The target is an EAL domain protein from Carnobacterium.

Target sequence: MIRWQVPWEDDLRYPDQFIPLAEQTGHIIQLSEQIIEMACHQIKVWLNLGFTIPVSLNLSANDFHGDALVCLVAKQLAKHQIPPNLLELEITETVLMADLAESQKNLKQLHKMGVQLSIDDFGTGYSSLRYVIDFPIQSLKIDRSFTEALNLDAKVTAVTETIIQLADKLHLQVIVEGVETKEQLATLKTMGNFIIQGYYFSKPVSAKDVTDKWLKG

Starting binder sequence: DEDDEPFPFRVEISLNDNALRANVIAVKGGKISNDPIEFHPKTPEELEKALEEMEEEIDKIIKKFLKKYKS

Folding the sequences together gives this model.
């Protein structure tokens, strides 16, 4: 049971600032531990039911630097006795670029454990293909800002296509965020293989809707 | 058999911008599930409760799917 106390003493009447203040004060690691523990526990529950369902976590940027995240992940994998490849960590391009040597060290350690790794918000900071080649990652997430500019900005459209085709050649999975229109989807379908995340279905697709479409076969 | 199976599912969880979010994603066949689960915890106690509720909601979604598939 984790009890995080606000370091600024009696200003607990600012509840809307809880998560940002945890990040500013370096206390966010305790919150990330709870999320990692829940994720690993849930993976174990599903395995005991005979199902292999991966969980992907997008946590605070501050958690990635230093060795705290690596230690937390190792602890939780050992505690719950799950295959490490069912856990995926999403890390933004900006976070990776803050310290390339440290990022490569941490990614190598996580990869050696068997944890899956992805770059989030790809293309919003640095566009160097070196990251795609040098980092032991399995997927890329294309930021919604690229999707929003499809068919409106020819350069963004061309870059988006290049990213998708490059990922395909490197055997990386691509997730495209923020697909909101049929036109955007139609354009993306001409570019290659990808997973769509976003509005295109307009309403939340419940587990019932997915089950009915895929299990009634 | 392996053909046209709806597996794998994956779950994405994020904590940023004052929101705890989860999405259950079915990736086979290029389709996605956008069934958002979102909480805005304002205290560590609220975060702990939100994680418990999130776990329950994800479990409900997965169990509905598994019931149709297994039975």
């Amino acid at each position: 049971m984790i009890r995080w106390q606000v370091p600024w003493e009696d200003d607990l009447r600012y509840p809307d600032q809880f998560i940002p203040l945890a990040e500013q004060t370096g206390h966010i690691i305790q919150l990330s531990e709870q999320i990692i523990e829940m994720a690993c526990h849930q993976i174990k529950v599903w395995l005991n039911l005979g199902f292999t369902i991966p969980v992907s976590l997008n946590l605070s940027a501050n958690d990635f630097h230093g060795d705290a995240l690596v230690c937390l992940v190792a602890k939780q994998l050992a505690k719950h006795q799950i295959p490490p490849n069912l856990l995926e960590l999403e890390i933004t391009e900006t976070v990776l670029m803050a310290d390339l040597a440290e990022s490569q060290k941490n990614l190598k350690q996580l990869h050696k454990m068997g944890v899956q790794l992805s770059i989030d918000d790809f293309g919003t900071g640095y566009s160097s293909l070196r990251y795609v080649i040098d980092f032991p990652i399995q997927s890329l997430k294309i930021d919604r800002s690229f999707t929003e500019a499809l068919n409106l900005d020819a350069k963004v459209t061309a870059v988006t296509e290049t990213i998708i085709q490059l990922a395909d050649k490197l055997h990386l999975q691509v997730i495209v965020e923020g697909v909101e229109t049929k036109e955007q989807l139609a354009t993306l379908k001409t570019m290659g293989n990808f997973i769509i995340q976003g509005y295109y279905f307009s309403k939340p697709v419940s587990a019932k809707d997915v089950t009915d479409k895929w299990l009634k076969g | 058999d392996e053909d046209d199976e709806p597996f794998p599912f994956r779950v994405e969880i994020s904590l940023n911008d004052n929101a705890l979010r989860a999405n259950v994603i079915a990736v086979k066949g290029g389709k996605i599930s956008n069934d958002p689960i979102e909480f805005h915890p304002k205290t560590p106690e609220e975060l702990e409760k939100a994680l418990e509720e999130m776990e329950e909601e994800i479990d409900k979604i997965i169990k509905k799917f598994l019931k149709k598939y297994k039975s």

Every structure and outcome described here comes from computational prediction, and none has been measured in an experiment.

The first step is D59N, in the binder's helix, and its predicted effect is positive. Asp59 only grazes the target's Gln42 and Trp46, whereas Asn59 hydrogen-bonds to both. Asparagine is about the size of aspartate but is neutral and can donate as well as accept hydrogen bonds, which probably suits these uncharged partners. The binder's Phe7 also comes to rest against the target's Ile53. This variant becomes the parent, the design on which further mutations are made.

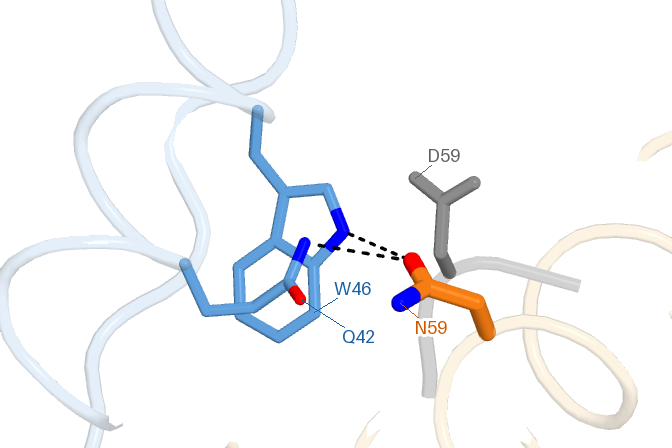
D59N is shown with the target's Gln42 and Trp46, with the old side chain in gray, the new one in orange and target residues in blue. Here and below, any dashes link polar atoms that lie close in one sampled model; some don't hold up in repeat predictions, and the text doesn't count them.

Step 2 combines R10Q and V11L in the binder's first strand, and it ranks far worse than the parent. Arg10 lies against the target's Pro54, hydrogen-bonds to Ser56 and forms a salt bridge with Glu88. Gln10 hydrogen-bonds to Ser56 and Glu88 but gives up the charge pairing and the Pro54 contact. Leu11 keeps valine's contact with the target's Trp46 and its backbone hydrogen bonds to Pro54 and Ser56, and adds Val55 as the binder shifts. The lost salt bridge is a plausible cause, but so is the larger side chain at position 11. Neither mutation is kept.

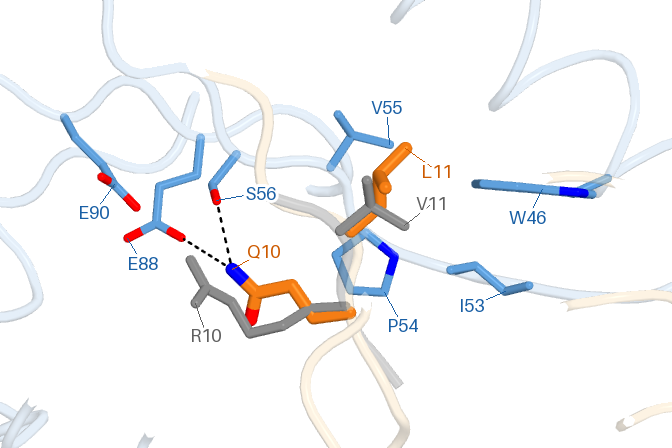
R10Q and V11L are shown with target residues including Trp46, Pro54, Val55, Ser56 and Glu88.

Step 3 introduces F9M, V27R, E55Q and I58M, which together score above the parent. In the first strand, Met9 settles against the target's Ile53, which Phe9 only brushed. In the second, Arg27 hydrogen-bonds to the backbone of the target's Ile196, where valine had no lasting partner. In the helix, Glu55 simply rested against the target's Gln42, while Gln55 hydrogen-bonds to it and lies against Met38. Met58, however, loses the contact that isoleucine made with the target's Trp46. The binder also repositions, moving its Phe7 onto the target's Thr52, Pro54 and Leu86. No one mutation can be credited, and all four enter the new parent.

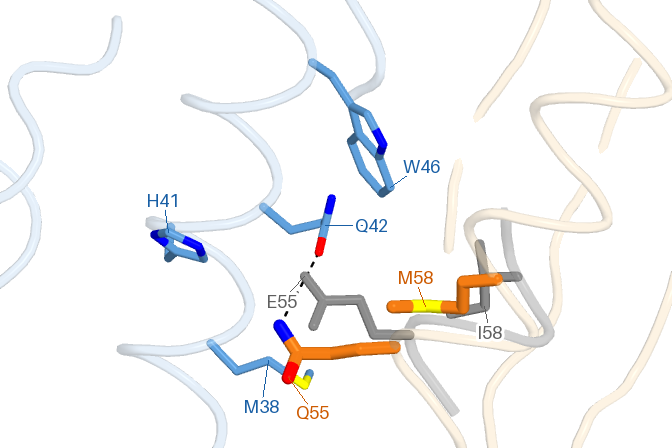
E55Q and I58M are shown with the target's Met38, His41, Gln42 and Trp46.

In step 4, F7I alters the loop before the first strand and ranks about level with the parent. The binder moves somewhat, and Ile7 makes none of phenylalanine's contacts with the target's Thr52, Pro54 and Leu86. Those contacts therefore seem to contribute little. The parent keeps Phe7.

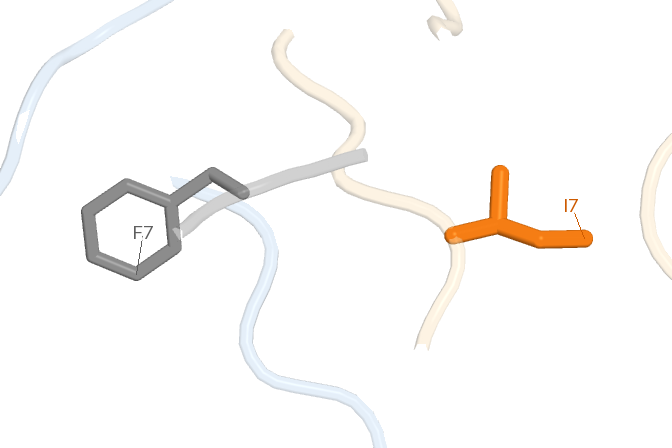
F7I is shown with the old binder laid onto the new pose, with no target residue near enough to draw.

Step 5 makes F7L, L20N, I25L and L47A, a set computed to be strongly unfavorable. The binder takes up a different pose in which none of the new residues holds a contact with the target. Leu7 loses the same contacts that proved dispensable in step 4. In the second strand, Leu20 had only skimmed the target's Ile35, and Ile25 had no regular partner. The helix residue Leu47, though, had covered the target's Phe18 and Leu31, a hydrophobic surface that alanine is probably too short to reach. That loss is a reasonable suspect, as is the effect of a polar Asn20 on the binder's own packing. The set is discarded.

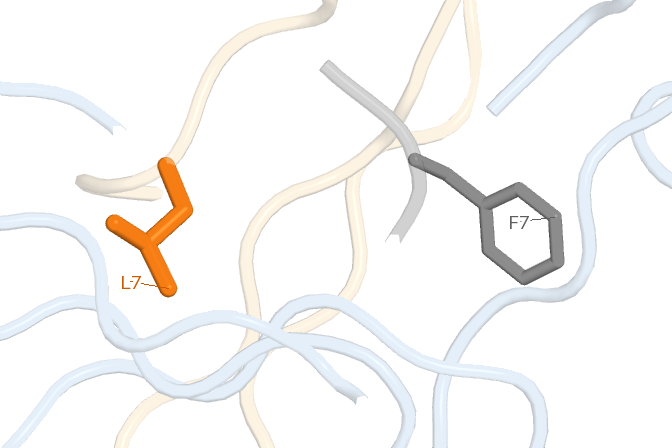
F7L is shown with the old binder superimposed on the new pose, with no target residue within drawing range.

Step 6 is the single helix mutation Q55F, which scores far below the parent. Phe55 touches the target's Met38, Ala39 and Gln42, but it cannot make glutamine's hydrogen bond to Gln42. The binder is displaced, and its Leu15 loses a backbone hydrogen bond to the target's Asn58. New contacts elsewhere, including a salt bridge from the binder's Asp35 to the target's Lys213, do not compensate. The likely reading is that this site suits a flexible polar side chain and that a rigid ring disturbs the strand pairing. Gln55 stays.

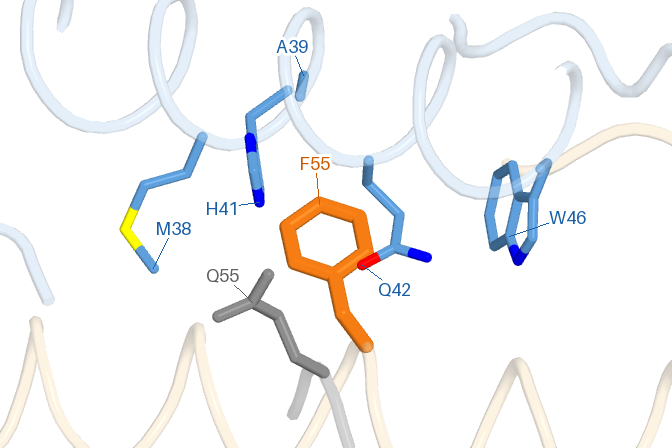
Q55F is shown with the target's Met38, Ala39, His41, Gln42 and Trp46.

Step 7 pairs V11G with R27A and ranks far worse. The complex cannot be modelled reliably, so only the parent's contacts offer clues. Val11 sits against the target's Trp46 while its backbone pairs with Pro54 and Ser56, and Arg27 hydrogen-bonds to the backbone of the target's Ile196. Glycine removes a hydrophobic side chain and tends to loosen a strand, and alanine cannot supply arginine's hydrogen bond. Either could matter, and both are dropped.

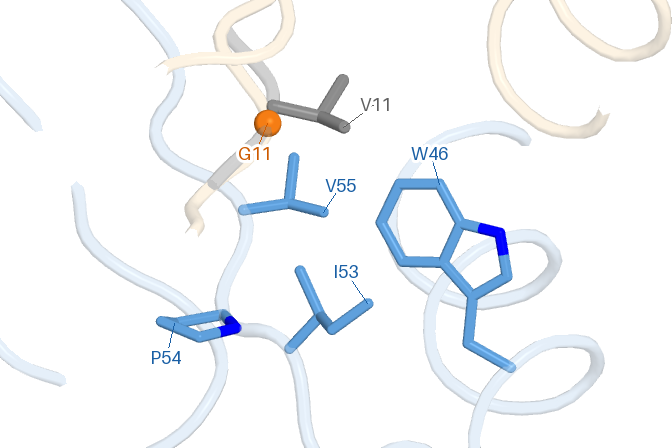
V11G is shown with the target's Trp46, Ile53, Pro54 and Val55.

For step 8, R10D with I32K, the predicted effect is strongly negative. Here too the binder's placement is too uncertain for new contacts to be read. Aspartate puts a negative charge where Arg10 paired with the target's Glu88, so repulsion is a likely contributor. In the third strand, lysine brings a charge to the spot where Ile32 lay against the target's Tyr200. The two effects cannot be separated, and the parent is unchanged.

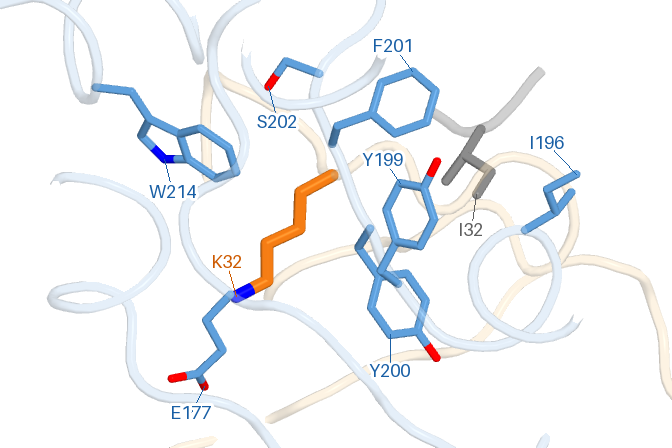
I32K is shown with the variant laid onto the earlier pose, beside target residues including Tyr199, Tyr200, Phe201 and Ser202.

Step 9 brings together I25V, D35L, P44R and L66K, and it is predicted to destabilize the complex relative to the parent. Neither strand position, 25 or 35, has much contact with the target before or after. In the helix, Arg44 trades proline's contact with the target's Phe18 for a hydrogen bond to His27, and Lys66 meets the target's Phe51 as leucine did. As the binder shifts, its Leu47 also leaves Phe18, and its Leu15 loses the backbone bond to the target's Asn58. Uncovering Phe18 and loosening the strand may outweigh the gains, which include the binder's Met58 reaching the target's Trp46. None of these mutations is carried forward.

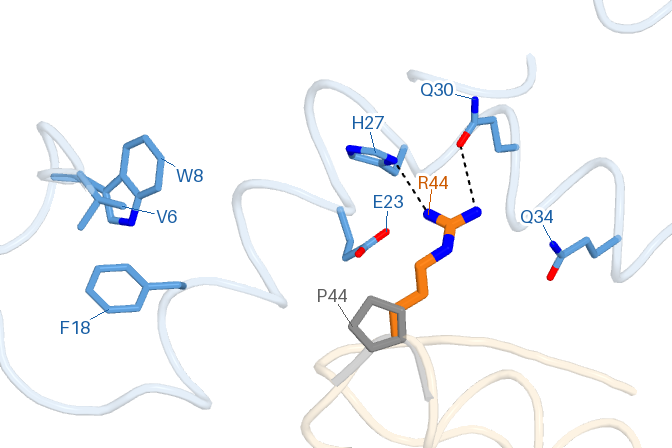
P44R is shown with target residues including Phe18, Glu23, His27 and Gln30.

Step 10 consists of R10K, N34D, E48M and L51E, and the variant scores far below the parent. Lys10 preserves both the contact with the target's Pro54 and the salt bridge to Glu88, so a positive charge here is not enough to protect the design. Asp34 in the third strand and Met48 in the helix lose what were only glancing contacts. Glu51 lies against the target's Met38, whereas Leu51 lay against Gln34, and a carboxylate may be poorly accommodated beside a nonpolar side chain. The binder's Leu15 again loses its backbone bond to the target's Asn58. The cause remains unassigned, and the parent stands.

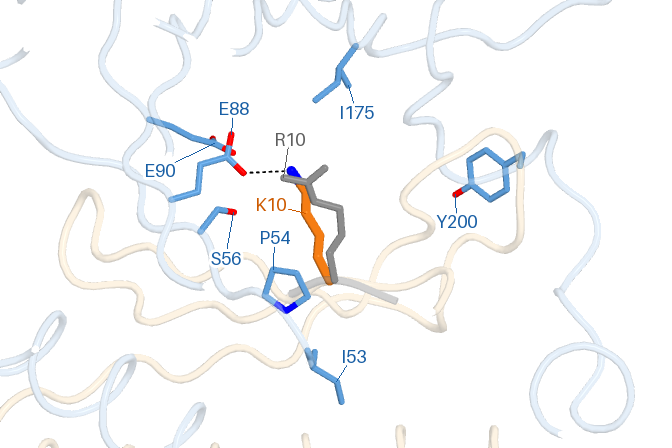
R10K is shown with target residues including Pro54, Ser56, Glu88 and Glu90.

In step 11, I25F enlarges a side chain in the second strand, and the predicted effect is neutral. Ile25 has no consistent partner, and Phe25 does no more than brush the target's Gly198. A shift also brings the binder's Glu12 near the like-charged Glu177 of the target. The extra bulk apparently finds little to engage, so Ile25 is retained.

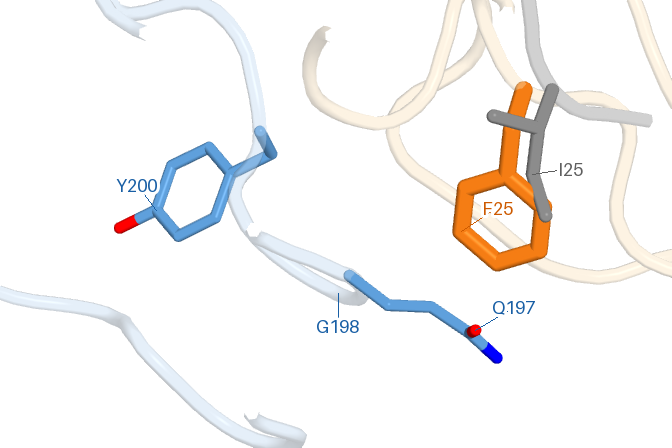
I25F is shown with the target's Gln197, Gly198 and Tyr200.

Step 12 changes the helix with P44F and F65L, and the pair is computed to be favorable. Pro44 touched only the target's Phe18, but Phe44 reaches Trp4, Phe18, His27 and Leu31. An aromatic ring is well matched to this aromatic and aliphatic cluster. The binder adjusts so that its Asn18 hydrogen-bonds to the backbone of the target's Phe18 and Ile19, while its Phe7 leaves the target. Position 65 makes no persistent contact with either side chain, so Phe44 is the likelier source of the gain, although it is not tested alone. Both mutations pass into the new parent.

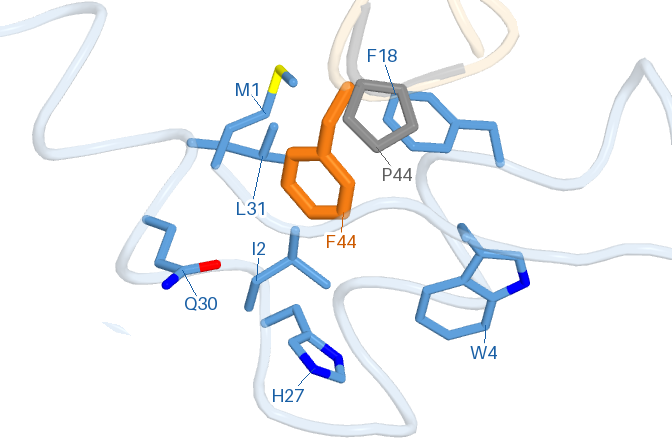
P44F is shown with the old binder laid onto the new pose, among target residues including Trp4, Phe18, His27 and Leu31.

Step 13 tries F7I on this parent, and the two rank about the same. Neither side chain engages the target now, and the binder's Asn18 loses its hydrogen bond to the backbone of the target's Phe18 at no evident cost. As in step 4, the ring at position 7 appears dispensable, but with nothing gained, Phe7 remains.

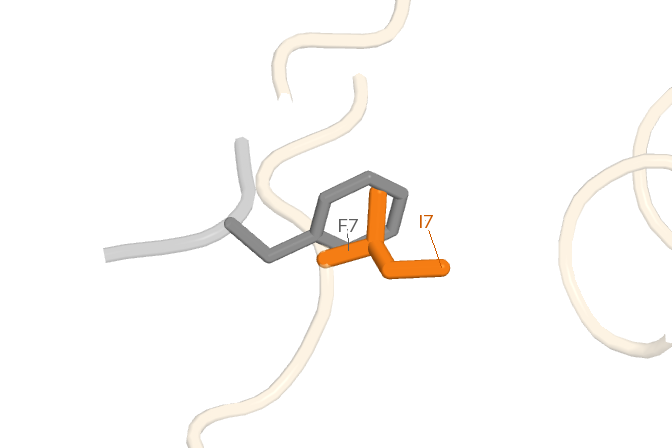
F7I is shown with the old binder overlaid on the new pose, with no target residue close enough to appear.

Step 14 couples I32K with L66F and ranks worse than the parent. Ile32 is by now clear of the target, and Lys32 picks up a contact with the target's Ser202. Phe66 lies against the target's Phe51, just as leucine did, and the binder's Phe7 returns to the target's Thr52, Pro54 and Leu86. These contacts do not explain the decline. Neither mutation is adopted.

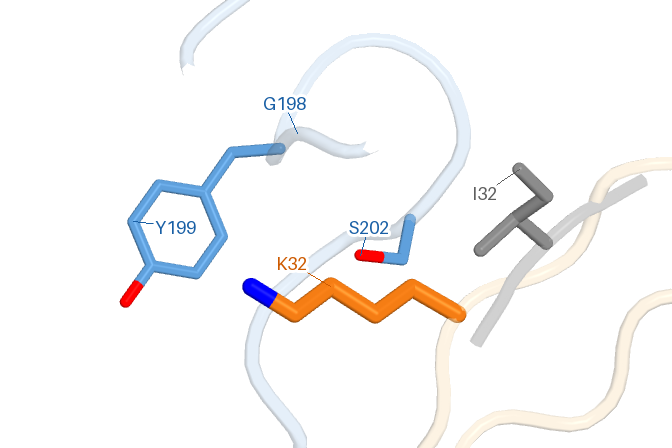
I32K is shown with the old binder laid onto the new pose, near the target's Gly198, Tyr199 and Ser202.

Step 15 makes A26G and K70L, and the predicted effect is negative. Near the end of the helix, Leu70 gains a contact with the target's Phe51 that lysine lacked. Position 26 stays clear of the target, but glycine may weaken the binder's second strand. The binder moves, and its Asn18 loses the hydrogen bonds to the backbone of the target's Phe18 and Ile19. Either change could outweigh the added hydrophobic contact, and the parent is kept.

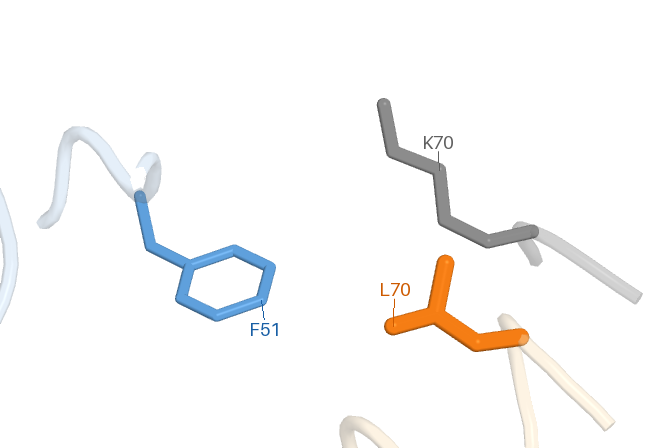
K70L is shown with the target's Phe51.

The best design is the one from step 12, carrying F9M, V27R, P44F, E55Q, I58M, D59N and F65L. It ranks far better than the starting binder, and its interface is predicted with confidence.

Final binder sequence: DEDDEPFPMRVEISLNDNALRANVIARKGGKISNDPIEFHPKTFEELEKALEEMQEEMNKIIKKLLKKYKS

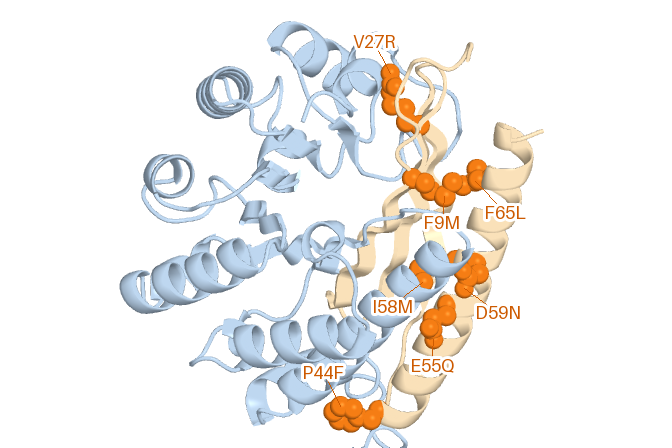
The whole final complex is shown with the target in pale blue, the binder in pale orange and the side chains that differ from the start as orange spheres.

The predictions favor a binder whose first strand pairs with the target's backbone, through Val11, Ile13 and Leu15, at Pro54, Ser56 and Asn58. These hydrophobic side chains also cover the target's Trp46, Val55, Leu57, Ile19, Leu31 and Ile35, and the binder's Met9 covers Ile53. Arginine at position 10, facing the target's Glu88, is the preferred choice, though it is never replaced on its own.

Along the binder's helix, the predictions favor an aromatic residue at 44 for the target's Trp4, Phe18, His27 and Leu31, with leucines at 47 and 51 beside the target's Leu31 and Gln34. The clearest evidence is for neutral amides at 55 and 59, where Gln55 hydrogen-bonds to the target's Gln42 and Asn59 to both Gln42 and Trp46. In the final model, the binder's Met58, Ile62 and Leu66 extend the hydrophobic face over the target's Met38, Trp46, Ile53 and Phe51. The binder's Asn18 bonds to the backbone around the target's Phe18, and its Arg27 lies against the target's Trp214, while positions 7 and 25 seem to matter little.

The predictions argue most directly against phenylalanine at binder position 55. On the weaker evidence of combined mutations, they also disfavor glycine in the strands, a negative charge at 10 or 51, arginine at 44 and alanine at 47. Added contacts do not rescue any variant in which Leu15 loses its backbone bond to the target's Asn58.